Student: The target is an Hpt domain-containing protein from an unclassified Arthrobacter: MRAVTVPERRRLPLVDRETLDRLQDHLDHPTAVRSFVLEFVQAWDERYLRLSTDIEQCNSVSALDAILSIKTTSTMVGAVRLAQLASGVEDLIRVDEFSAAAELLPRLNSCALETTEELLLGGEAASDEETPG

The starting nanobody, numbered sequentially, is: QVQLQESGGGLVQAGGSLRLSCAASGYIGDILLIGWYRQAPGKEREFVAAILSSGRPVYADSVKGRFTISRDNAKNTVYLQMNSLKPEDTAVYYCAALVDGGGTSNYWGQGTQVTVSS

The two are predicted to dock like this:
């Protein structure tokens, strides 16, 4: 019997580089992507607190708005794992399962922190990767 | 890539029971949430039930009290026990999983037909 070998990194990346490239094209400025990234990083704690508060209070409309904002902004910066987790939380909010949604919040937060570190390191690597020949 | 294989569908009279199974394979990561959606002809897919990695089950209002979800962690298999079936439960049932680090939001199986006749 042959064991199936799965590559170590078959997981979705934390950040999709292709998405960042498309964002750069849309914004038409060399530093605009970095500004979007920094704003995403700076806003995370407030967004997370608002989401967790809305879920704790079982505020369906507000919780849905908060998680959709997280999903949208994550998608824009290429935070594909975070967007995936946000979609899972969204599904639970839509069926009013707030206790279950709350169980996913710690992983949502830790994923966001990993994502922001990757985004900031990628920014430093991008400055070193100016237009290659 | 995650593969989900459903089984257990079929034809049953109203008031009857069926048990669906979903086996997950082909992925090493953590399953955060796994469960069932269904789609009747001409309707959008709707959430039915799911179980979190903690073991917490969740159900749509339309199936509470009639359906029970359970998980065998050793086999990465989820079961949906469907009791007191109604004609409105007729649909293709899809297993879906939220996997940490997976592809899009959910992986979907091929679906298994459940038909409830009066």
């Amino acid at each position: 019997m042959r064991a199936v070998t799965v590559p170590e990194r078959r997981r979705l990346p934390l950040v999709d580089r292709e998405t960042l490239d498309r964002l750069q094209d849309h914004l038409d400025h060399p530093t605009a992507v970095r500004s979007f990234v920094l704003e995403f990083v700076q806003a995370w704690d407030e967004r997370y607190l608002r989401l967790s508060t809305d879920i704790e209070q079982c505020n369906s409309v507000s919780a849905l708005d908060a998680i959709l904002s997280i999903k949208t902004t994550s998608t824009m910066v290429g935070a594909v794992r975070l967007a995936q987790l946000a979609s899972g939380v969204e599904d639970l909010i839509r069926v009013d399962e707030f206790s279950a949604a709350a169980e996913l919040l710690p992983r949502l937060n830790s994923c966001a922190l990993e994502t922001t570190e990757e985004l900031l390191l990628g920014g430093e690597a991008a400055s070193d990767e100016e237009t290659p020949g | 890539q995650v593969q989900l294989q459903e089984s257990g569908g079929g034809l049953v009279q109203a008031g009857g029971s069926l048990r669906l199974s979903c086996a997950a394979s082909g992925y090493i990561g953590d399953i955060l949430l796994i469960g069932w959606y269904r789609q009747a002809p001409g309707k959008e897919r709707e959430f039915v039930a799911a179980i979190l990695s903690s073991g917490r089950p969740v159900y749509a209002d339309s199936v509470k009290g009639r359906f029970t979800i359970s998980r065998d962690n050793a086999k990465n298999t989820v079961y949906l026990q469907m009791n007191s079936l109604k004609p409105e439960d007729t649909a293709v049932y899809y297993c879906a999983a939220l996997v940490d680090g997976g592809g899009t939001s959910n992986y979907w199986g091929q679906g298994t037909q459940v038909t409830v006749s009066s």

Tutor: All structures and binding effects here are computed, and only experiments could confirm them.

Student: What happens with methionine in place of the nanobody's Leu32, isoleucine for Leu52, arginine for Ser54 and valine for Gly102? Leu52 packs against target Ala100 and Glu103, Ser54 hydrogen-bonds to that glutamate, and the others make glancing contacts.

Tutor: Computed binding goes down sharply. No reliable pose emerges, so the cause is unclear, though removing Ser54's hydroxyl may contribute.

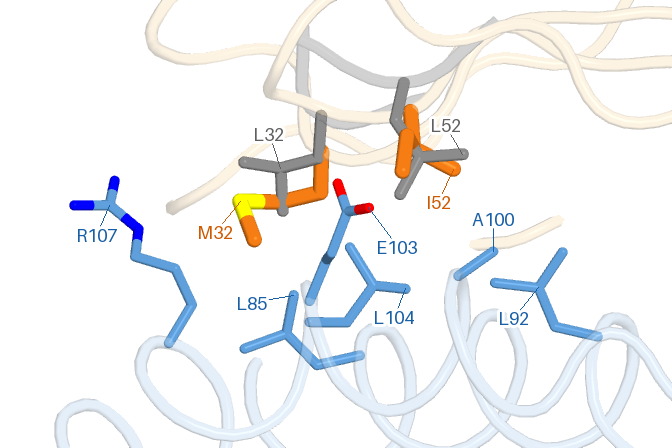
Isoleucine at 52 and methionine at 32 near target Leu85, Ala100 and Glu103, with old side chains gray, new ones orange and target residues blue. These views use one predicted model apiece and draw its polar contacts as dashes; the text follows the consensus of the predictions, so the two can differ.

Student: And alanine for Leu52, glycine for Ser54, serine for Leu98 and glycine for Ser105? Leu98 rests against target Gln84, which Ser105 grazes.

Tutor: The modelled interface deteriorates badly, leaving no dependable pose. Shrinking all four side chains probably removes too much contact.

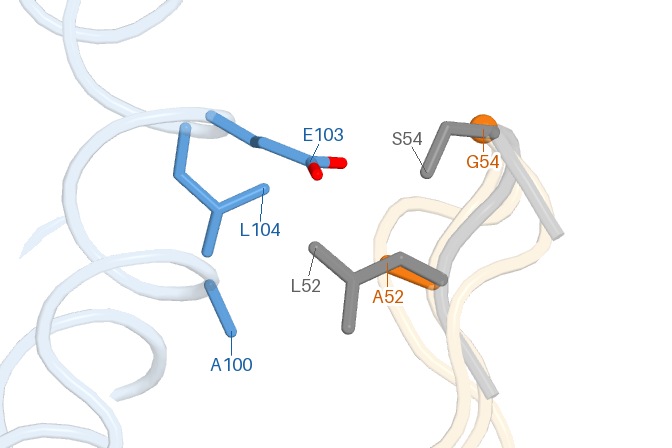
Alanine at 52 and glycine at 54, overlaid near target Ala100 and Glu103.

Student: What about histidine in place of Val58, which lies against target Glu97, and lysine in place of Leu98, beside target Gln84?

Tutor: Predicted binding is greatly reduced. The placement is uncertain, but both mutations swap a hydrophobic contact for a polar group that may be costly to bury.

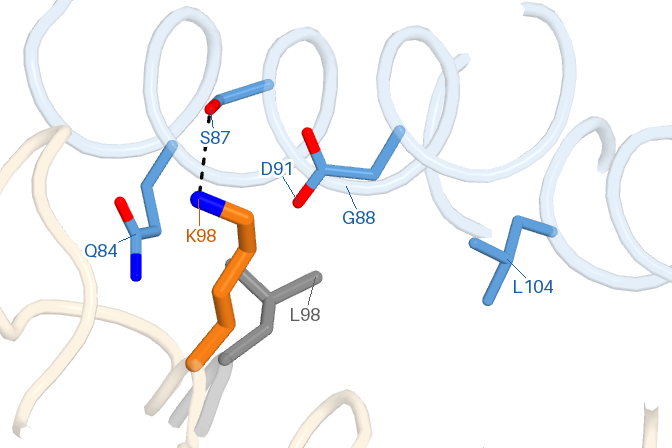
Lysine at 98 near target Gln84 and Asp91.

Student: Suppose tyrosine replaces Val58 and glycine replaces Arg56, which touches target Ala100 and forms a salt bridge with Glu103.

Tutor: That is predicted to weaken binding. The nanobody shifts, and Tyr58 meets target Ser99 and Ala100 and hydrogen-bonds to Glu103. This apparently cannot make up for the lost charge pair.

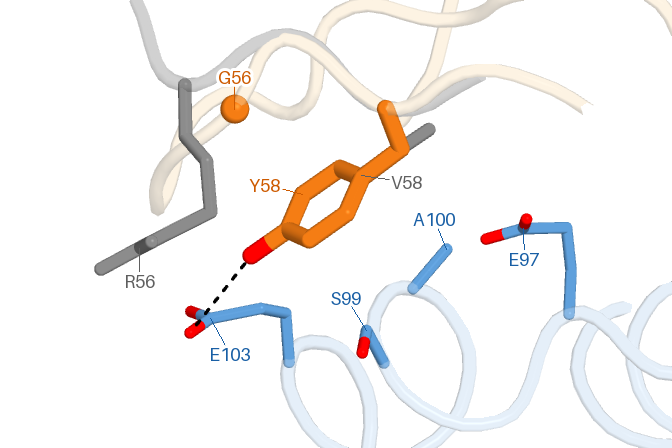
Tyrosine at 58 and glycine at 56, overlaid near target Glu97 and Glu103.

Student: How about glycine for Leu32, valine for Leu33, serine for Leu52 and arginine for Ser105? Leu52 sits against target Ala100 and Glu103; the rest only brush the target.

Tutor: This mutant is predicted to destabilize the complex severely. No convincing pose forms, perhaps because three leucines give up hydrophobic bulk together.

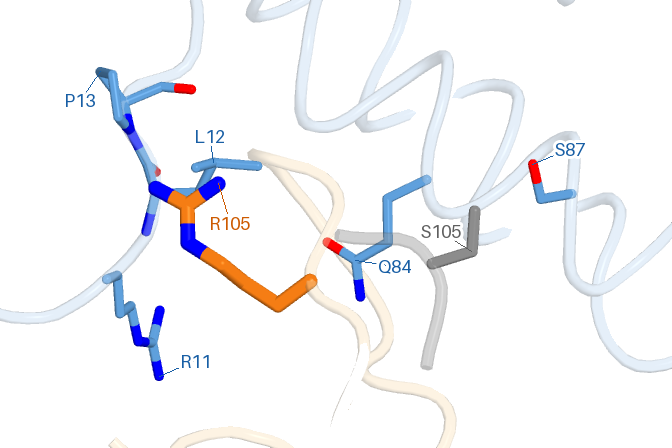
Arginine at 105, overlaid near target Arg11, Leu12 and Gln84.

Student: And alanine for Gly29, serine for Asp30, tyrosine for Leu98 and threonine for Ser105? Only the latter two reach the target, around Gln84.

Tutor: Computed binding drops steeply. With no trustworthy pose, contacts cannot explain why, and the starting design remains the running best.

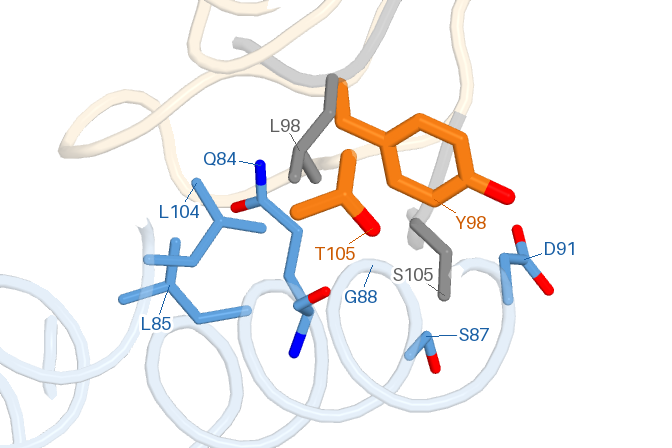
Threonine at 105 and tyrosine at 98, overlaid near target Gln84 and Ser87.

Student: What does isoleucine do in place of Thr104, a CDR3 residue that skims target Gln84?

Tutor: The modelled interface improves, making this the running best. The pose adjusts, and Ile104 settles against target Leu85 and Arg107. A larger hydrophobic side chain likely suits the leucine and the arginine's carbon stem.

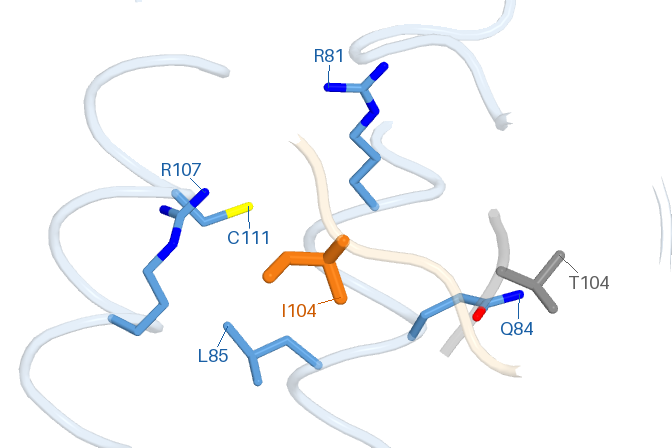
Isoleucine at 104, overlaid near target Arg81, Leu85 and Arg107.

Student: Now glycine for Ser53, which has no lasting target contact, and threonine for Asn106, whose hydrogen bond to target Gln84 involves backbone?

Tutor: Computed binding goes up, and both mutations carry forward. Thr106 hydrogen-bonds to Gln84, and the nanobody's Leu98 rests against that glutamine again. A better fit there may be responsible, though Gly53 could help indirectly.

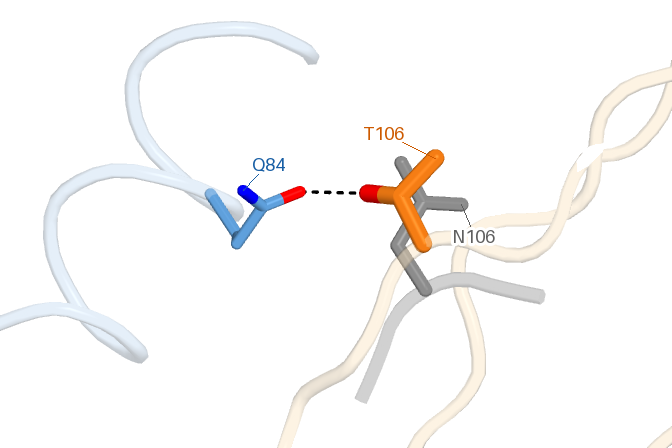
Threonine at 106 beside target Gln84.

Student: What if glycine replaces Ser54, the hydrogen-bond partner of target Glu103, and threonine replaces Gly103, which grazes target Arg81?

Tutor: The pair is predicted to weaken binding greatly. Thr103 gains contact with target Arg11 and Arg81, but Gly54 loses the hydrogen bond. That loss, or reduced CDR3 flexibility, could be the cause.

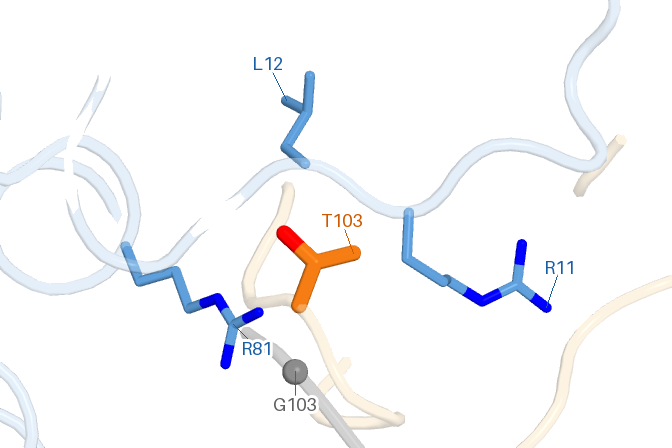
Threonine at 103 near target Arg11 and Arg81.

Student: And methionine for Leu33, threonine for Leu52, leucine for Val99 and asparagine for Ser105? Leu52 contacts target Ala100 and Glu103, Leu33 and Ser105 touch lightly, and Val99 has no regular partner.

Tutor: Together they are predicted to stabilize the complex, and all join the running best. Met33 packs against target Leu92, and Asn105 against Leu12. Thr52 keeps the old contacts and adds a hydrogen bond to Glu103, plausibly because it offers both a methyl and a hydroxyl. No single mutation can take the credit.

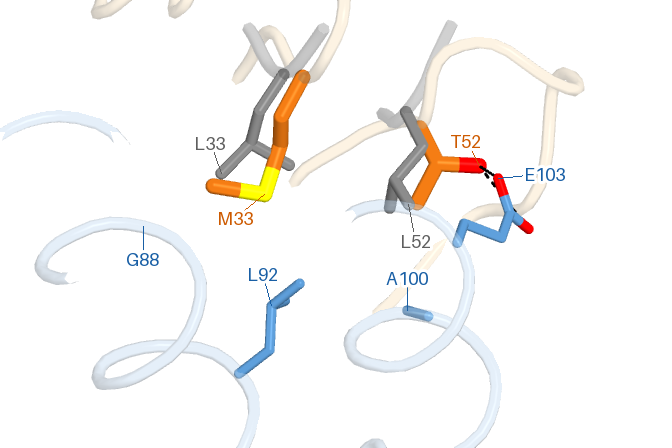
Threonine at 52 and methionine at 33 near target Leu92, Ala100 and Glu103.

Student: What about tyrosine for Leu98, now only loosely engaged, and asparagine for Ile104, which lies against target Arg81, Leu85 and Arg107?

Tutor: Predicted binding is reduced. Tyr98 reaches target Gly88, but the pose moves, Asn104 leaves its patch, and the salt bridge from nanobody Lys64 to target Glu97 breaks. This fits a need for hydrophobic bulk at 104.

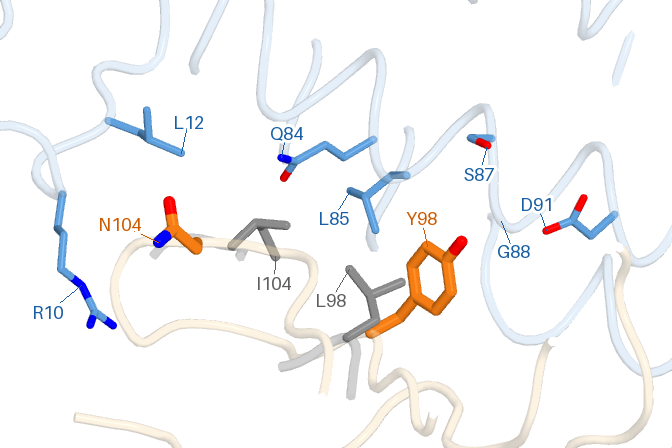
Asparagine at 104 and tyrosine at 98 near target Leu12, Leu85 and Gly88.

Student: And phenylalanine in place of Asn105, which rests on target Leu12?

Tutor: The modelled interface deteriorates. The ring lies against target Arg10 and Arg11 instead, suggesting it is too bulky for the spot beside Leu12.

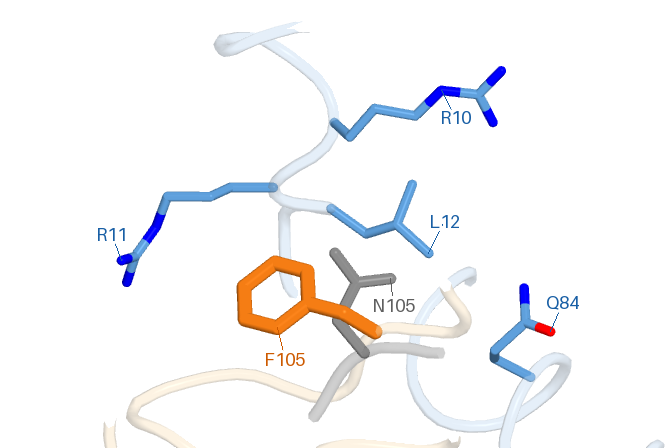
Phenylalanine at 105 near target Arg10, Arg11 and Leu12.

Student: How does leucine fare in place of both Ile28 and Pro57, neither of which consistently touches the target?

Tutor: Predicted binding is essentially unchanged, so neither is kept. Both leucines also stay clear of the target, which probably explains it.

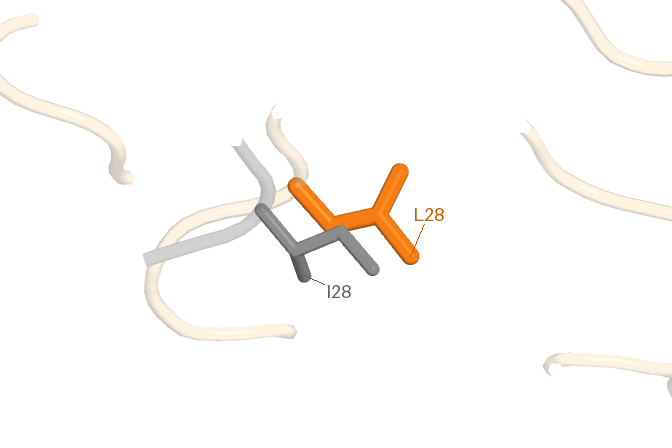
Leucine at 28, with no target residue nearby.

Student: Consider leucine for Gly53, histidine for Gly103, isoleucine for Asn105 and leucine for Thr106. The glycines touch lightly, Asn105 meets target Leu12, and Thr106 hydrogen-bonds to Gln84.

Tutor: Computed binding falls a long way. His103 hydrogen-bonds to target Arg81 and Leu106 keeps a backbone bond to Gln84, but the Leu12 contact and Lys64's salt bridge disappear. The larger side chains may crowd the loops.

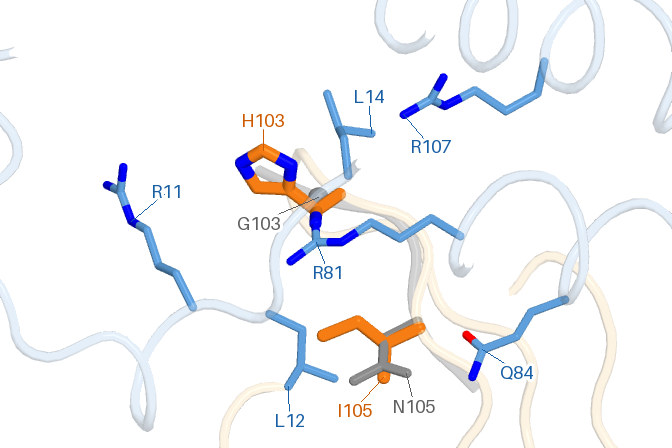
Histidine at 103 and isoleucine at 105 near target Leu12, Arg81 and Gln84.

Student: And glycine for Asp30 with leucine for Pro57, both without a stable target contact?

Tutor: The modelled interface holds about level. Neither replacement finds a partner, and the running best stands.

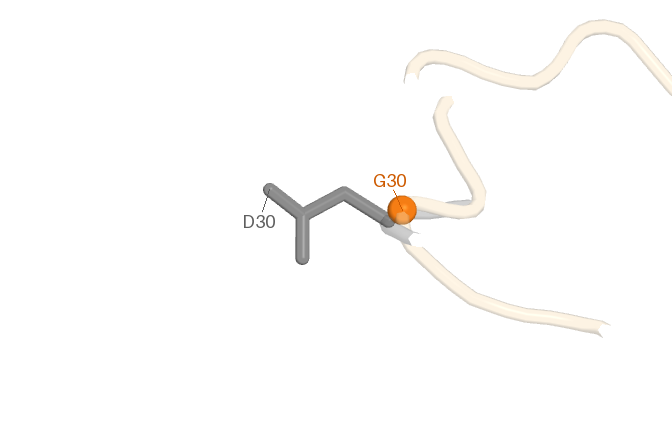
Glycine at 30, with no target residue nearby.

Student: What if glycine for Asp30 comes with alanine for Val58, the neighbor of target Glu97?

Tutor: Computed binding hardly moves, and the mutant is set aside. Ala58 still touches Glu97, so a small side chain seems sufficient.

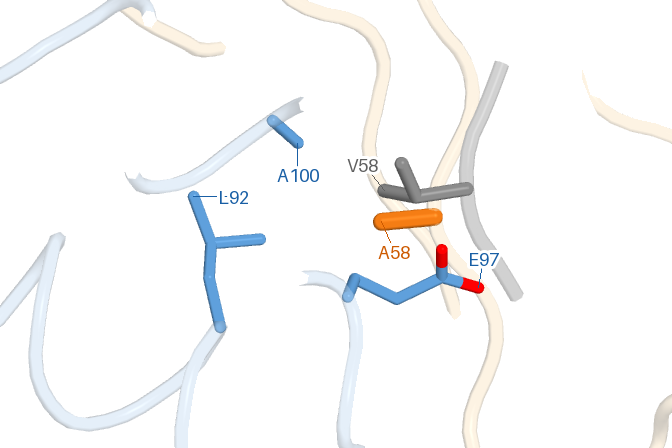
Alanine at 58 near target Glu97.

Student: How about serine for Thr52, histidine for Ser54, aspartate for Val58 and arginine for Ile104? The first two hydrogen-bond to target Glu103, Val58 meets Glu97, and Ile104 contacts Arg81, Leu85 and Arg107.

Tutor: This is predicted to destabilize the complex drastically. No credible pose remains, but repulsion is plausible: Asp58 would face a glutamate, and Arg104 two arginines.

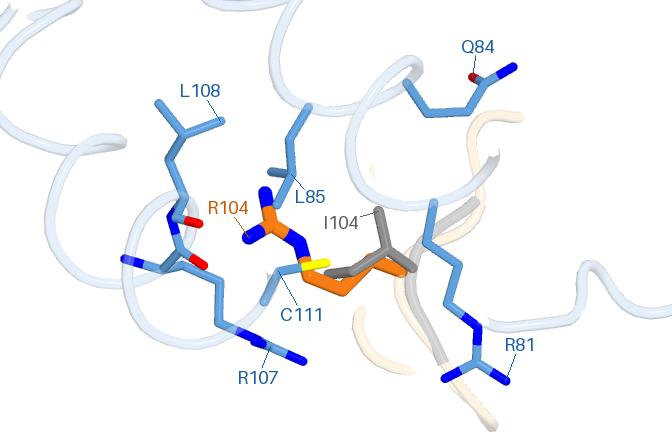
Arginine at 104, overlaid near target Arg81, Leu85 and Arg107.

Student: Which design is best overall?

Tutor: The one carrying Met33, Thr52, Gly53, Leu99, Ile104, Asn105 and Thr106. Its modelled interface is confident, and its predicted binding is much improved over the start: QVQLQESGGGLVQAGGSLRLSCAASGYIGDILMIGWYRQAPGKEREFVAAITGSGRPVYADSVKGRFTISRDNAKNTVYLQMNSLKPEDTAVYYCAALLDGGGINTYWGQGTQVTVSS

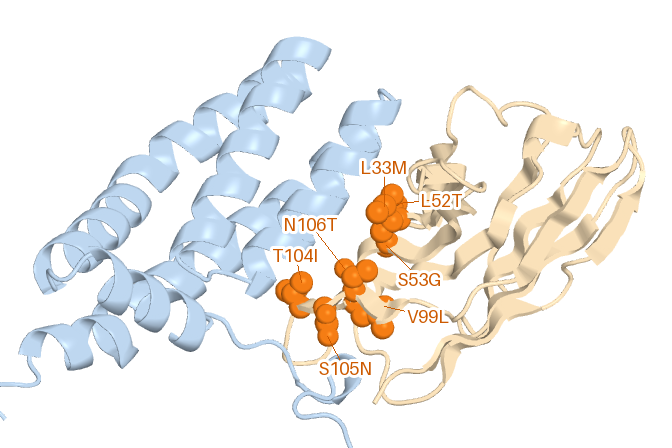
The final complex, with the target pale blue, the nanobody pale orange and mutated side chains as orange spheres.

Student: So what does this target want from a binder?

Tutor: The predictions favor a hydrophobic side chain at nanobody position 104, against target Leu85 and its neighboring arginines; that is the one gain traced to a single mutation. They also favor hydroxyls at 52 and 54 and arginine at 56 around target Glu103, with nanobody Asp100 pairing with target Arg107, and Lys64 with Glu97.

Nanobody Met33 and Phe47 supply hydrophobic contact with target Leu92 and Val95, while Tyr37 and Thr106 hydrogen-bond to target Asp91 and Gln84. Small nonpolar residues suit position 58, and asparagine suits 105.

The predictions argue against a bulky ring at 105, polar residues at 104, and like charges facing each other. Replacing Ser54, Arg56, Leu98 or Gly103 also looks risky, although each changes only alongside other mutations.